Researcher: A tryptophan on a β-strand, with a second tryptophan on another strand, is the most distinctive residue of this site on the molybdopterin synthase catalytic subunit.

The target sequence is: MVPPKVRLQREACDPAELAAALGGPEVGAVVTFTGTVKGVTEAGVVERIKFSADEPAALAQMETLRSEACERFAIHDAALVHRVGLLEAGELIVVCCAAAAHRADAFSACEWLIDTLKQRVPIWKQEHAPDGTRWVAPQHEVNCGANG

The starting minibinder is: SDLEEFKRLFPSLVEALEKEHDVLDAEMKRDGDIVRFYLKVRDKKTGKIEIAPGHVYVELLEQ

The predicted pose of the binder on its target:
């Protein structure tokens, strides 16, 4: 009963559990990114964020990203979990992990995974602030340019 | 209509949104490698109507 390495779910997950699932005899590094709800920004307070997705479509795209990461980078494996529903400030939103023989590959893949997830996976968010709500468009472009 | 197309493409999202909102309308506009969506939604609790913007990559729609 191995938990899926790509998940779209309402419940929090344990990033350490995801990272541990990527181990193996050839793995020398696992890089983990965790994203959380920022409660205080330069623009003000955010109390909650509601994440919505077409879950079958988003999950399928996340599976594609995991496969692409393994093809594009010298990594052994990757894992992706994103939450949906109403999340309070400070709560975990997303975990991306990449496992590789060498740390540089794990870092590059993990960064690519979170950046590409935000660009390609159709997850909508509604920010809830004390003064009202606003829908935030998914990020289209990463301003740091394309990775080769 | 764009609303009917949006519901065809993302039926589970519409279902999820409609737990707390009425999805009243949608506009879709192709912009290069993405399709931008603008959903007109009404919050069921407050009655507030607003536009929820979003986009998807064209490759996702063609798969």
């Amino acid at each position: 009963m191995v938990p899926p390495k790509v998940r779209l779910q309402r419940e929090a997950c344990d990033p350490a559990e995801l990272a541990a699932a990527l181990g193996g005899p050839e793995v020398g590094a696992v890089v983990t990114f965790t994203g959380t709800v920022k409660g205080v920004t330069e623009a003000g307070v955010v109390e909650r964020i509601k994440f919505s997705a077409d879950e079958p479509a988003a999950l399928a795209q996340m599976e594609t990203l995991r496969s692409e990461a393994c093809e594009r980078f010298a990594i052994h494996d990757a894992a992706l979990v994103h939450r949906v529903g109403l999340l309070e400030a400070g709560e975990l939103i997303v975990v991306c992990c990449a496992a590789a023989a060498h740390r540089a590959d794990a870092f590059s893949a993990c960064e690519w995974l979170i950046d590409t997830l935000k660009q390609r996976v159709p997850i909508w968010k509604q920010e809830h602030a004390p003064d009202g709500t606003r829908w935030v468009a998914p990020q289209h472009e990463v301003n740091c340019g394309a990775n080769g | 209509s764009d609303l009917e197309e949006f519901k065809r493409l993302f039926p589970s999202l519409v279902e999820a949104l409609e737990k707390e909102h009425d999805v009243l309308d949608a506009e879709m506009k192709r912009d290069g490698d993405i399709v931008r969506f603008y959903l007109k939604v009404r919050d069921k609790k407050t009655g507030k109507i607003e536009i929820a913007p979003g986009h998807v990559y064209v490759e996702l729609l063609e798969q």

Modeller: Every structure and outcome here is computed, and none is measured. The tryptophans are the target's Trp124 and Trp135. The starting binder has no reliable placement on the target, and each round is compared with the baseline, the best design so far.

Researcher: What do the binder substitutions Phe10→Leu and His55→Asn do?

Modeller: The pair ranks lower. Position 10 is in a loop and position 55 in the third strand. Neither design docks convincingly, so contacts offer no explanation.

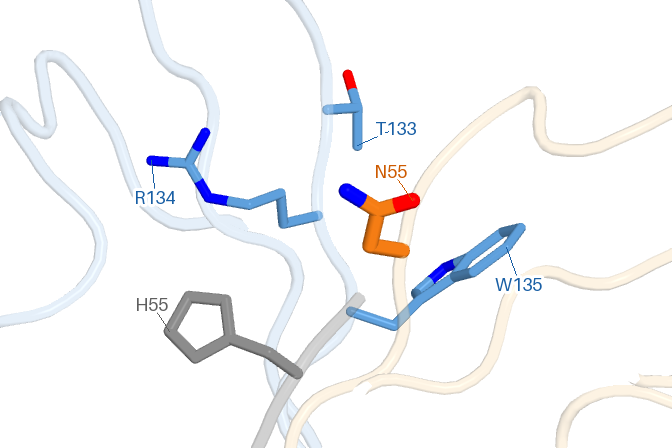
His55→Asn near the target's Thr133, Arg134 and Trp135, with the old binder laid onto the new pose, the old side chain gray, the new one orange and target residues blue. Here and below, any dashes link polar atoms that lie close in one sampled model; some don't hold up in repeat predictions, and the text doesn't count them.

Researcher: And Phe10→Tyr with Glu20→Ile?

Modeller: That also ranks lower. It adds a hydroxyl in the loop and removes a charge from the second helix. The placement stays uncertain, and the two effects cannot be separated.

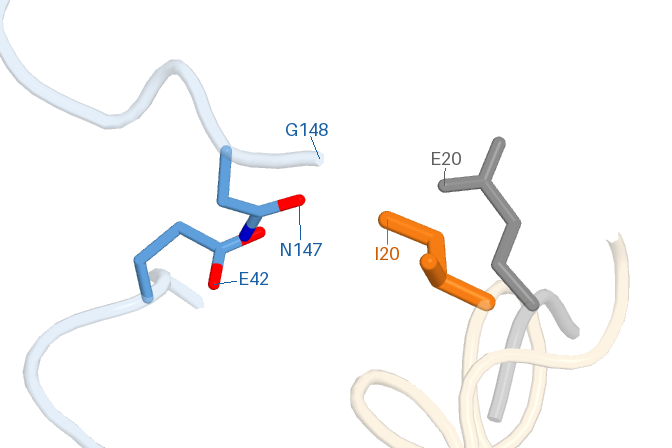
Glu20→Ile with the target's Glu42, Asn147 and Gly148, the old binder laid onto the new pose.

Researcher: How about Arg36→His with Tyr57→Ala?

Modeller: This ranks higher and becomes the baseline. A defined pose appears, in which the binder's Ala57, in the third strand, rests against the target's Arg120 and hydrogen-bonds with it backbone to backbone. His36, in the second strand, makes no lasting contact. A small side chain at 57 may let the backbones approach, but both substitutions arrive together, so neither gets sole credit.

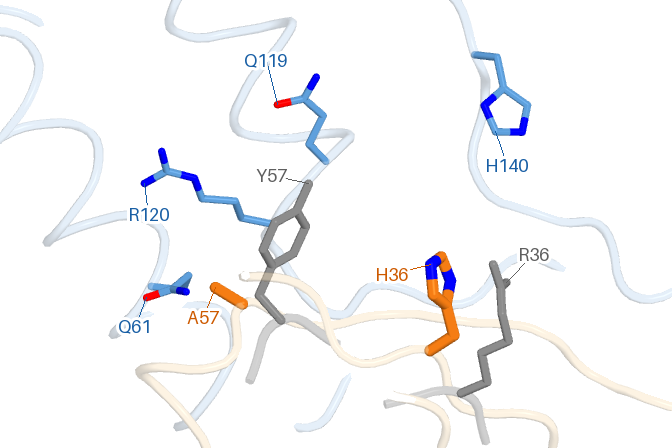
Tyr57→Ala and Arg36→His with the target's Gln61, Gln119, Arg120 and His140.

Researcher: What happens with the binder's Ala52→Tyr?

Modeller: It ranks far lower. Ala52, in the third strand, makes a backbone hydrogen bond to the target's Trp124 and lies against Trp135. With tyrosine the pose becomes unreliable, probably because the ring needs more room than the tryptophans leave.

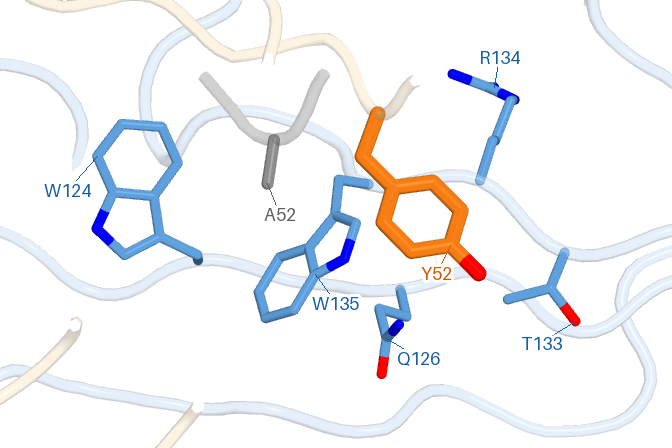
Ala52→Tyr with the target's Trp124, Gln126, Thr133, Arg134 and Trp135.

Researcher: What about Glu59→Arg, in the third helix?

Modeller: The ranking is about level, so Glu59 stays. Glutamate sits near the target's Glu68, a like charge. Arginine forms a salt bridge with Glu68 but comes close to the target's positive Arg120, so the gain may be offset by a new repulsion.

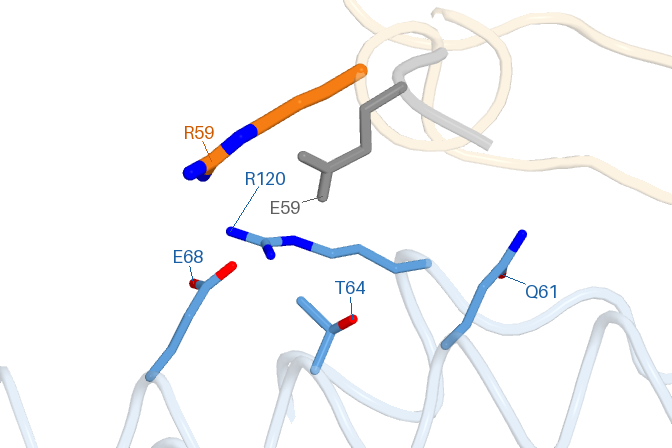
Glu59→Arg with the target's Gln61, Thr64, Glu68 and Arg120.

Researcher: And Ala52→Leu?

Modeller: Far lower is where it ranks. The well-defined pose that holds alanine against the target's Trp124 and Trp135 is lost. Leucine is hydrophobic and usually suits aromatic neighbours, which suggests size is the obstacle.

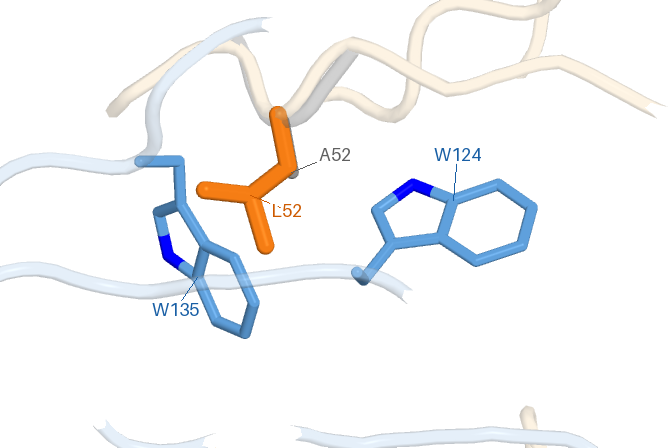
Ala52→Leu with the target's Trp124 and Trp135, the variant laid onto the earlier pose.

Researcher: What does Phe6→Tyr do in the first helix?

Modeller: The design ranks far lower. Phe6 touches the target's Trp124, and with tyrosine there is no dependable placement. The only addition is a hydroxyl, which may be crowded or lack a hydrogen-bond partner in these nonpolar surroundings.

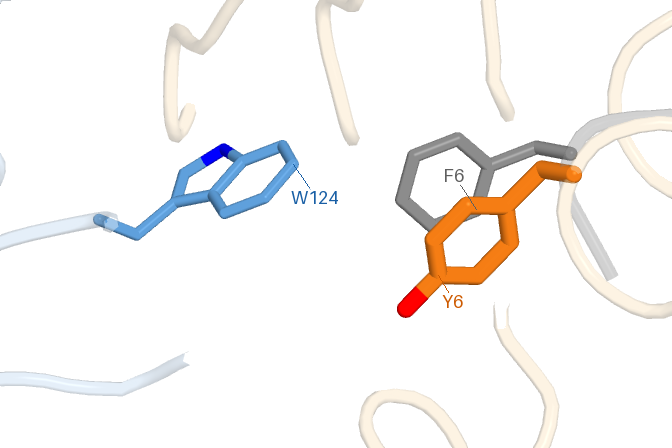
Phe6→Tyr with the target's Trp124.

Researcher: How does His21→Asn fare?

Modeller: It ranks far higher and is carried forward. His21, in the first strand, presses against the target's Trp135, whereas the smaller asparagine only grazes it. Elsewhere, the binder's Val56 gains contact with the target's Trp124. Removing the histidine ring may let the binder settle better around the tryptophans.

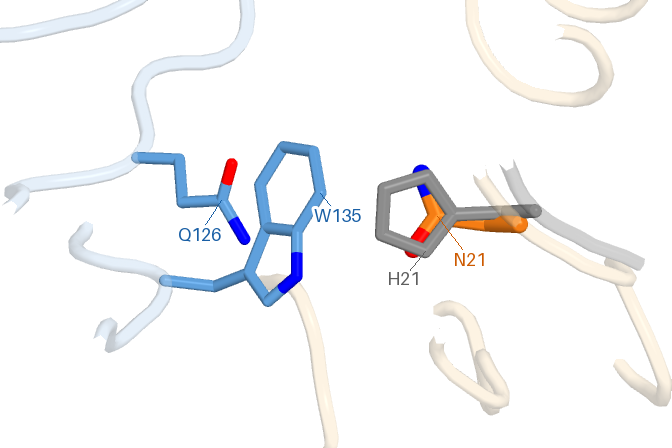
His21→Asn with the target's Gln126 and Trp135.

Researcher: And Leu17→Phe together with Glu50→Lys?

Modeller: Together they rank far lower. In the second helix, Leu17 touches the target's Trp135, and phenylalanine reaches Trp124 as well. In the third strand, Glu50 lies against Trp135 and hydrogen-bonds to its backbone. Lysine instead bonds to the backbone of the target's Thr133, while the binder's Lys48 loses its own bond there. The lysines may compete, or the new ring may crowd the site, and this round cannot distinguish the two.

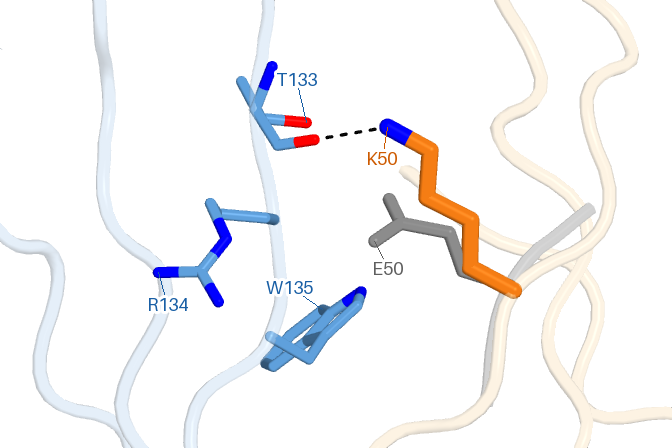
Glu50→Lys with the target's Thr133, Arg134 and Trp135.

Researcher: What about the binder's Ala57→Phe?

Modeller: That ranks far lower. Phenylalanine keeps the contact and backbone bond with the target's Arg120 and also touches Gln61. However, the binder's Glu50 loses its bond to the backbone of the target's Trp135. The bulk plausibly shifts the strand, with a cost farther along it.

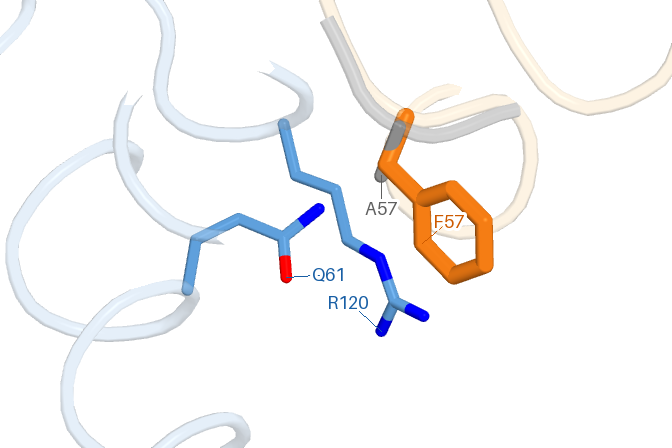
Ala57→Phe with the target's Gln61 and Arg120.

Researcher: And Pro53→Tyr, on the same strand?

Modeller: Tyrosine ranks far lower here. Pro53 makes a backbone hydrogen bond to the target's Trp124 and nestles against Trp135, Val136 and Ala137. The variant has no trustworthy pose. Proline's compact ring and restricted backbone probably provide a shape that tyrosine cannot match.

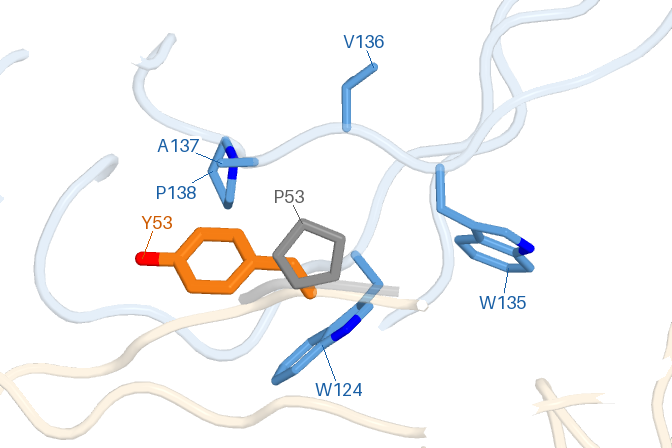
Pro53→Tyr with the target's Trp124, Trp135, Val136, Ala137 and Pro138, the variant laid onto the earlier pose.

Researcher: What does Ala52→Leu do now that the baseline carries Asn21?

Modeller: Again it ranks far lower. Alanine still bonds through its backbone to the target's Trp124 and touches Trp135, and leucine again leaves the docking uncertain. The smaller residue at 21 does not seem to free space at 52.

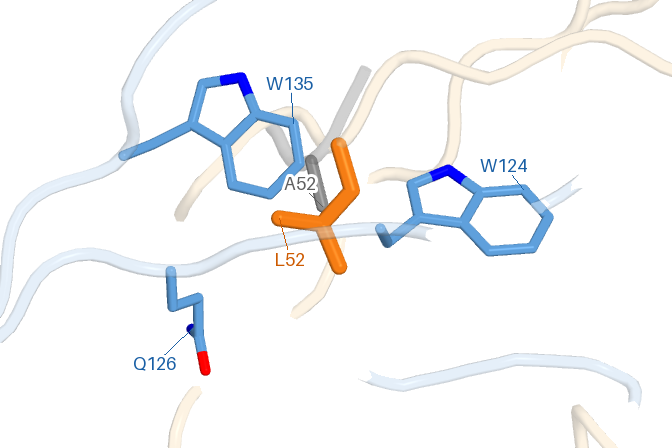
Ala52→Leu with the target's Trp124, Gln126 and Trp135.

Researcher: How about Leu13→Tyr with Leu17→Gln, both in the second helix?

Modeller: This combination ranks far lower and has no settled pose. Leu13 covers the target's Ser52, Ala53, Asp54 and Trp124, with a backbone hydrogen bond to Asp54, while Leu17 meets Trp135. Extra bulk at 13 or polarity at 17 could each spoil that hydrophobic face.

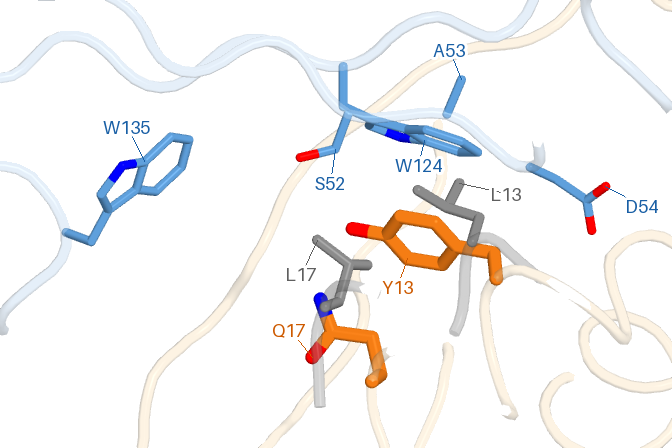
Leu13→Tyr and Leu17→Gln with the target's Ser52, Ala53, Asp54, Trp124 and Trp135.

Researcher: And Ile51→Leu with Ala52→Glu?

Modeller: These rank far lower, with the placement again in doubt. Ile51 only brushes the target's Trp135, while Ala52 engages both tryptophans. Glutamate adds size and charge, so it is the likelier cause given the other variants at 52, though it is not isolated.

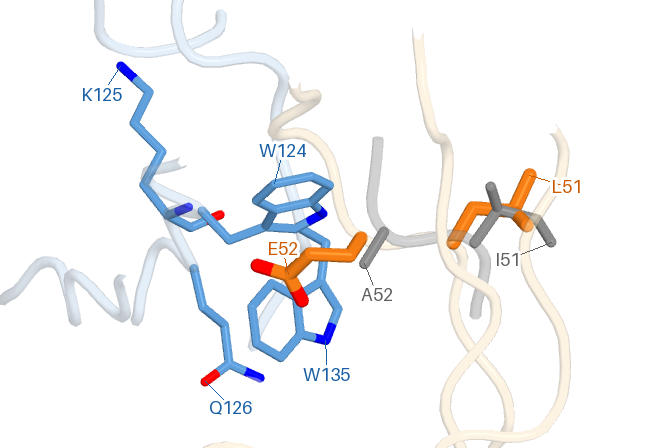
Ala52→Glu and Ile51→Leu with the target's Trp124, Lys125, Gln126 and Trp135, the variant laid onto the earlier pose.

Researcher: What happens with His55→Ser?

Modeller: Serine ranks higher and joins the baseline. His55 hydrogen-bonds to the backbone of the target's Lys118 and Gln119, and leans on Gln119 and Pro138. Serine keeps only the bond to Gln119, but the binder's Val56 gains a backbone-to-backbone bond with that same residue. The shorter side chain seems to let the chains draw together. Asparagine came earlier with another substitution and no reliable pose, so it makes a poor comparison.

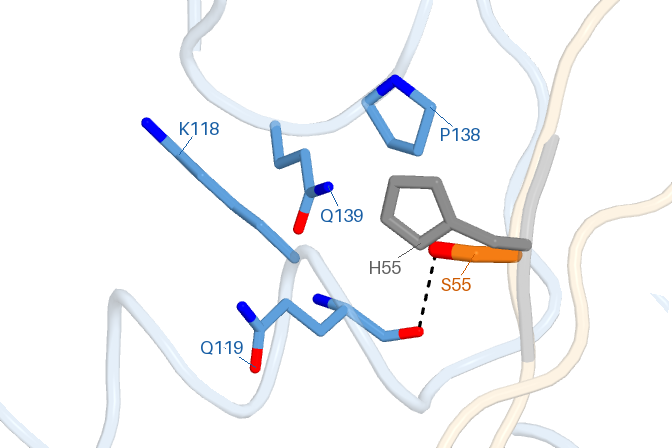
His55→Ser with the target's Lys118, Gln119, Pro138 and Gln139.

Researcher: And the binder's Ala57→Met?

Modeller: Methionine ranks far lower. Like alanine in this baseline, it touches the target's Gln61 and Arg120 and keeps the backbone bond to Arg120. Yet the binder's Val56 loses contact with the target's Trp124, and its Glu59 moves away from the target's Glu68. As with phenylalanine, a larger side chain appears to displace other parts of the interface.

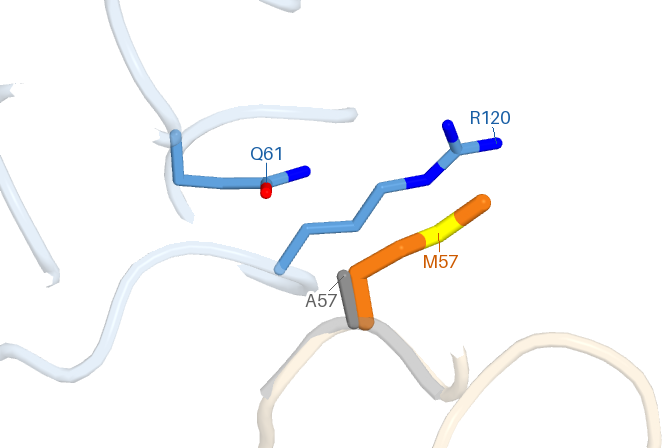
Ala57→Met with the target's Gln61 and Arg120.

Researcher: What about Ser12→Val, in the second helix?

Modeller: The result ranks far lower. Both residues touch the target's Asp54 and make a backbone hydrogen bond to it, and valine also reaches Pro56. Those contacts do not explain the drop. One possibility is that β-branched valine suits the start of a helix less well than serine.

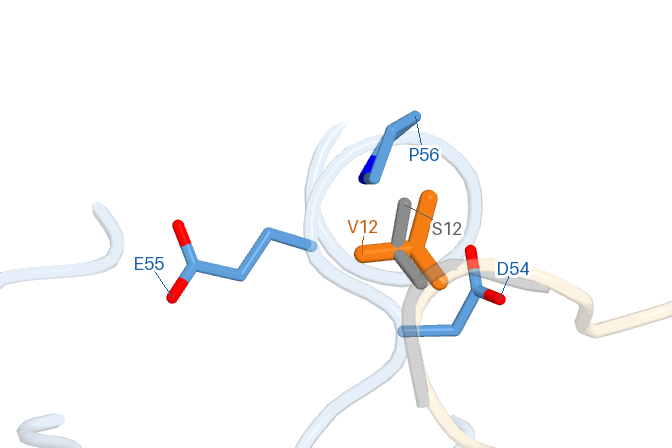
Ser12→Val with the target's Asp54, Glu55 and Pro56.

Researcher: And Phe6→Tyr with Ser55→Gly?

Modeller: The pair ranks far lower and has no reliable pose. It alters the ring that meets the target's Trp124 and removes the hydroxyl that bonds to the backbone of Gln119. Phe6→Tyr alone causes a large drop on an earlier baseline, so glycine's share is unknown.

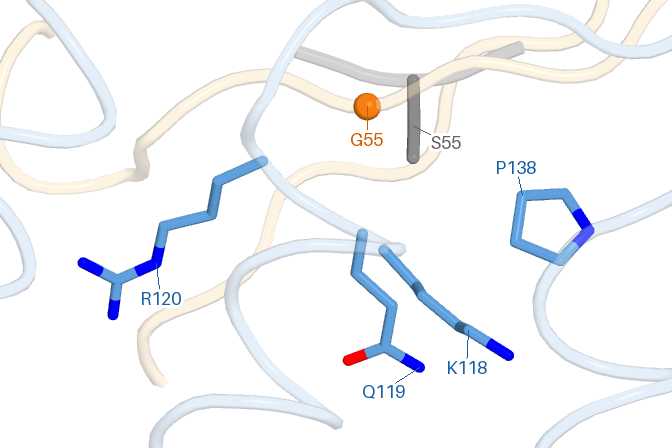
Ser55→Gly with the target's Lys118, Gln119, Arg120 and Pro138.

Researcher: Which design is best overall?

Modeller: The one carrying His21→Asn, Arg36→His, His55→Ser and Tyr57→Ala. It ranks far higher than the start, and its interface is predicted with confidence.

Its sequence is: SDLEEFKRLFPSLVEALEKENDVLDAEMKRDGDIVHFYLKVRDKKTGKIEIAPGSVAVELLEQ

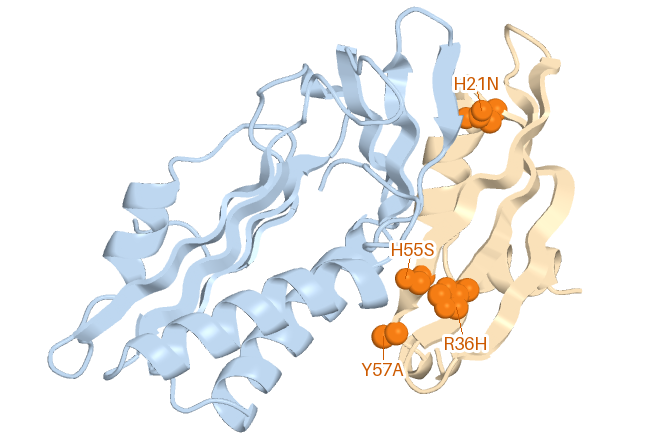
The final complex, with the target pale blue, the binder pale orange and side chains that differ from the start as orange spheres.

Researcher: So what does this target want from a binder?

Modeller: The predictions favor hydrophobic cover for both tryptophans. The binder's Phe6, Leu13, Phe37, Leu39 and Val56 meet the target's Trp124, while its Leu17, Val41, Ala52 and Pro53 meet Trp135, along with Glu50. Its Phe10 and Leu60 touch the target's Pro122, and its Glu20 forms a salt bridge with the target's Lys50. Several of these positions are never varied.

They also favor a third strand that lies close enough to hydrogen-bond with the target's Trp124, Gln119 and Arg120. In the binder, that means alanine at 52 and 57, proline at 53 and serine at 55, supported by asparagine at 21 and serine at 12. Reversing the charge at 59 brings no clear gain. The predictions argue against a hydroxyl on the ring at 6, valine at 12, and larger side chains at 52, 53 or 57, even where the extra bulk adds a contact.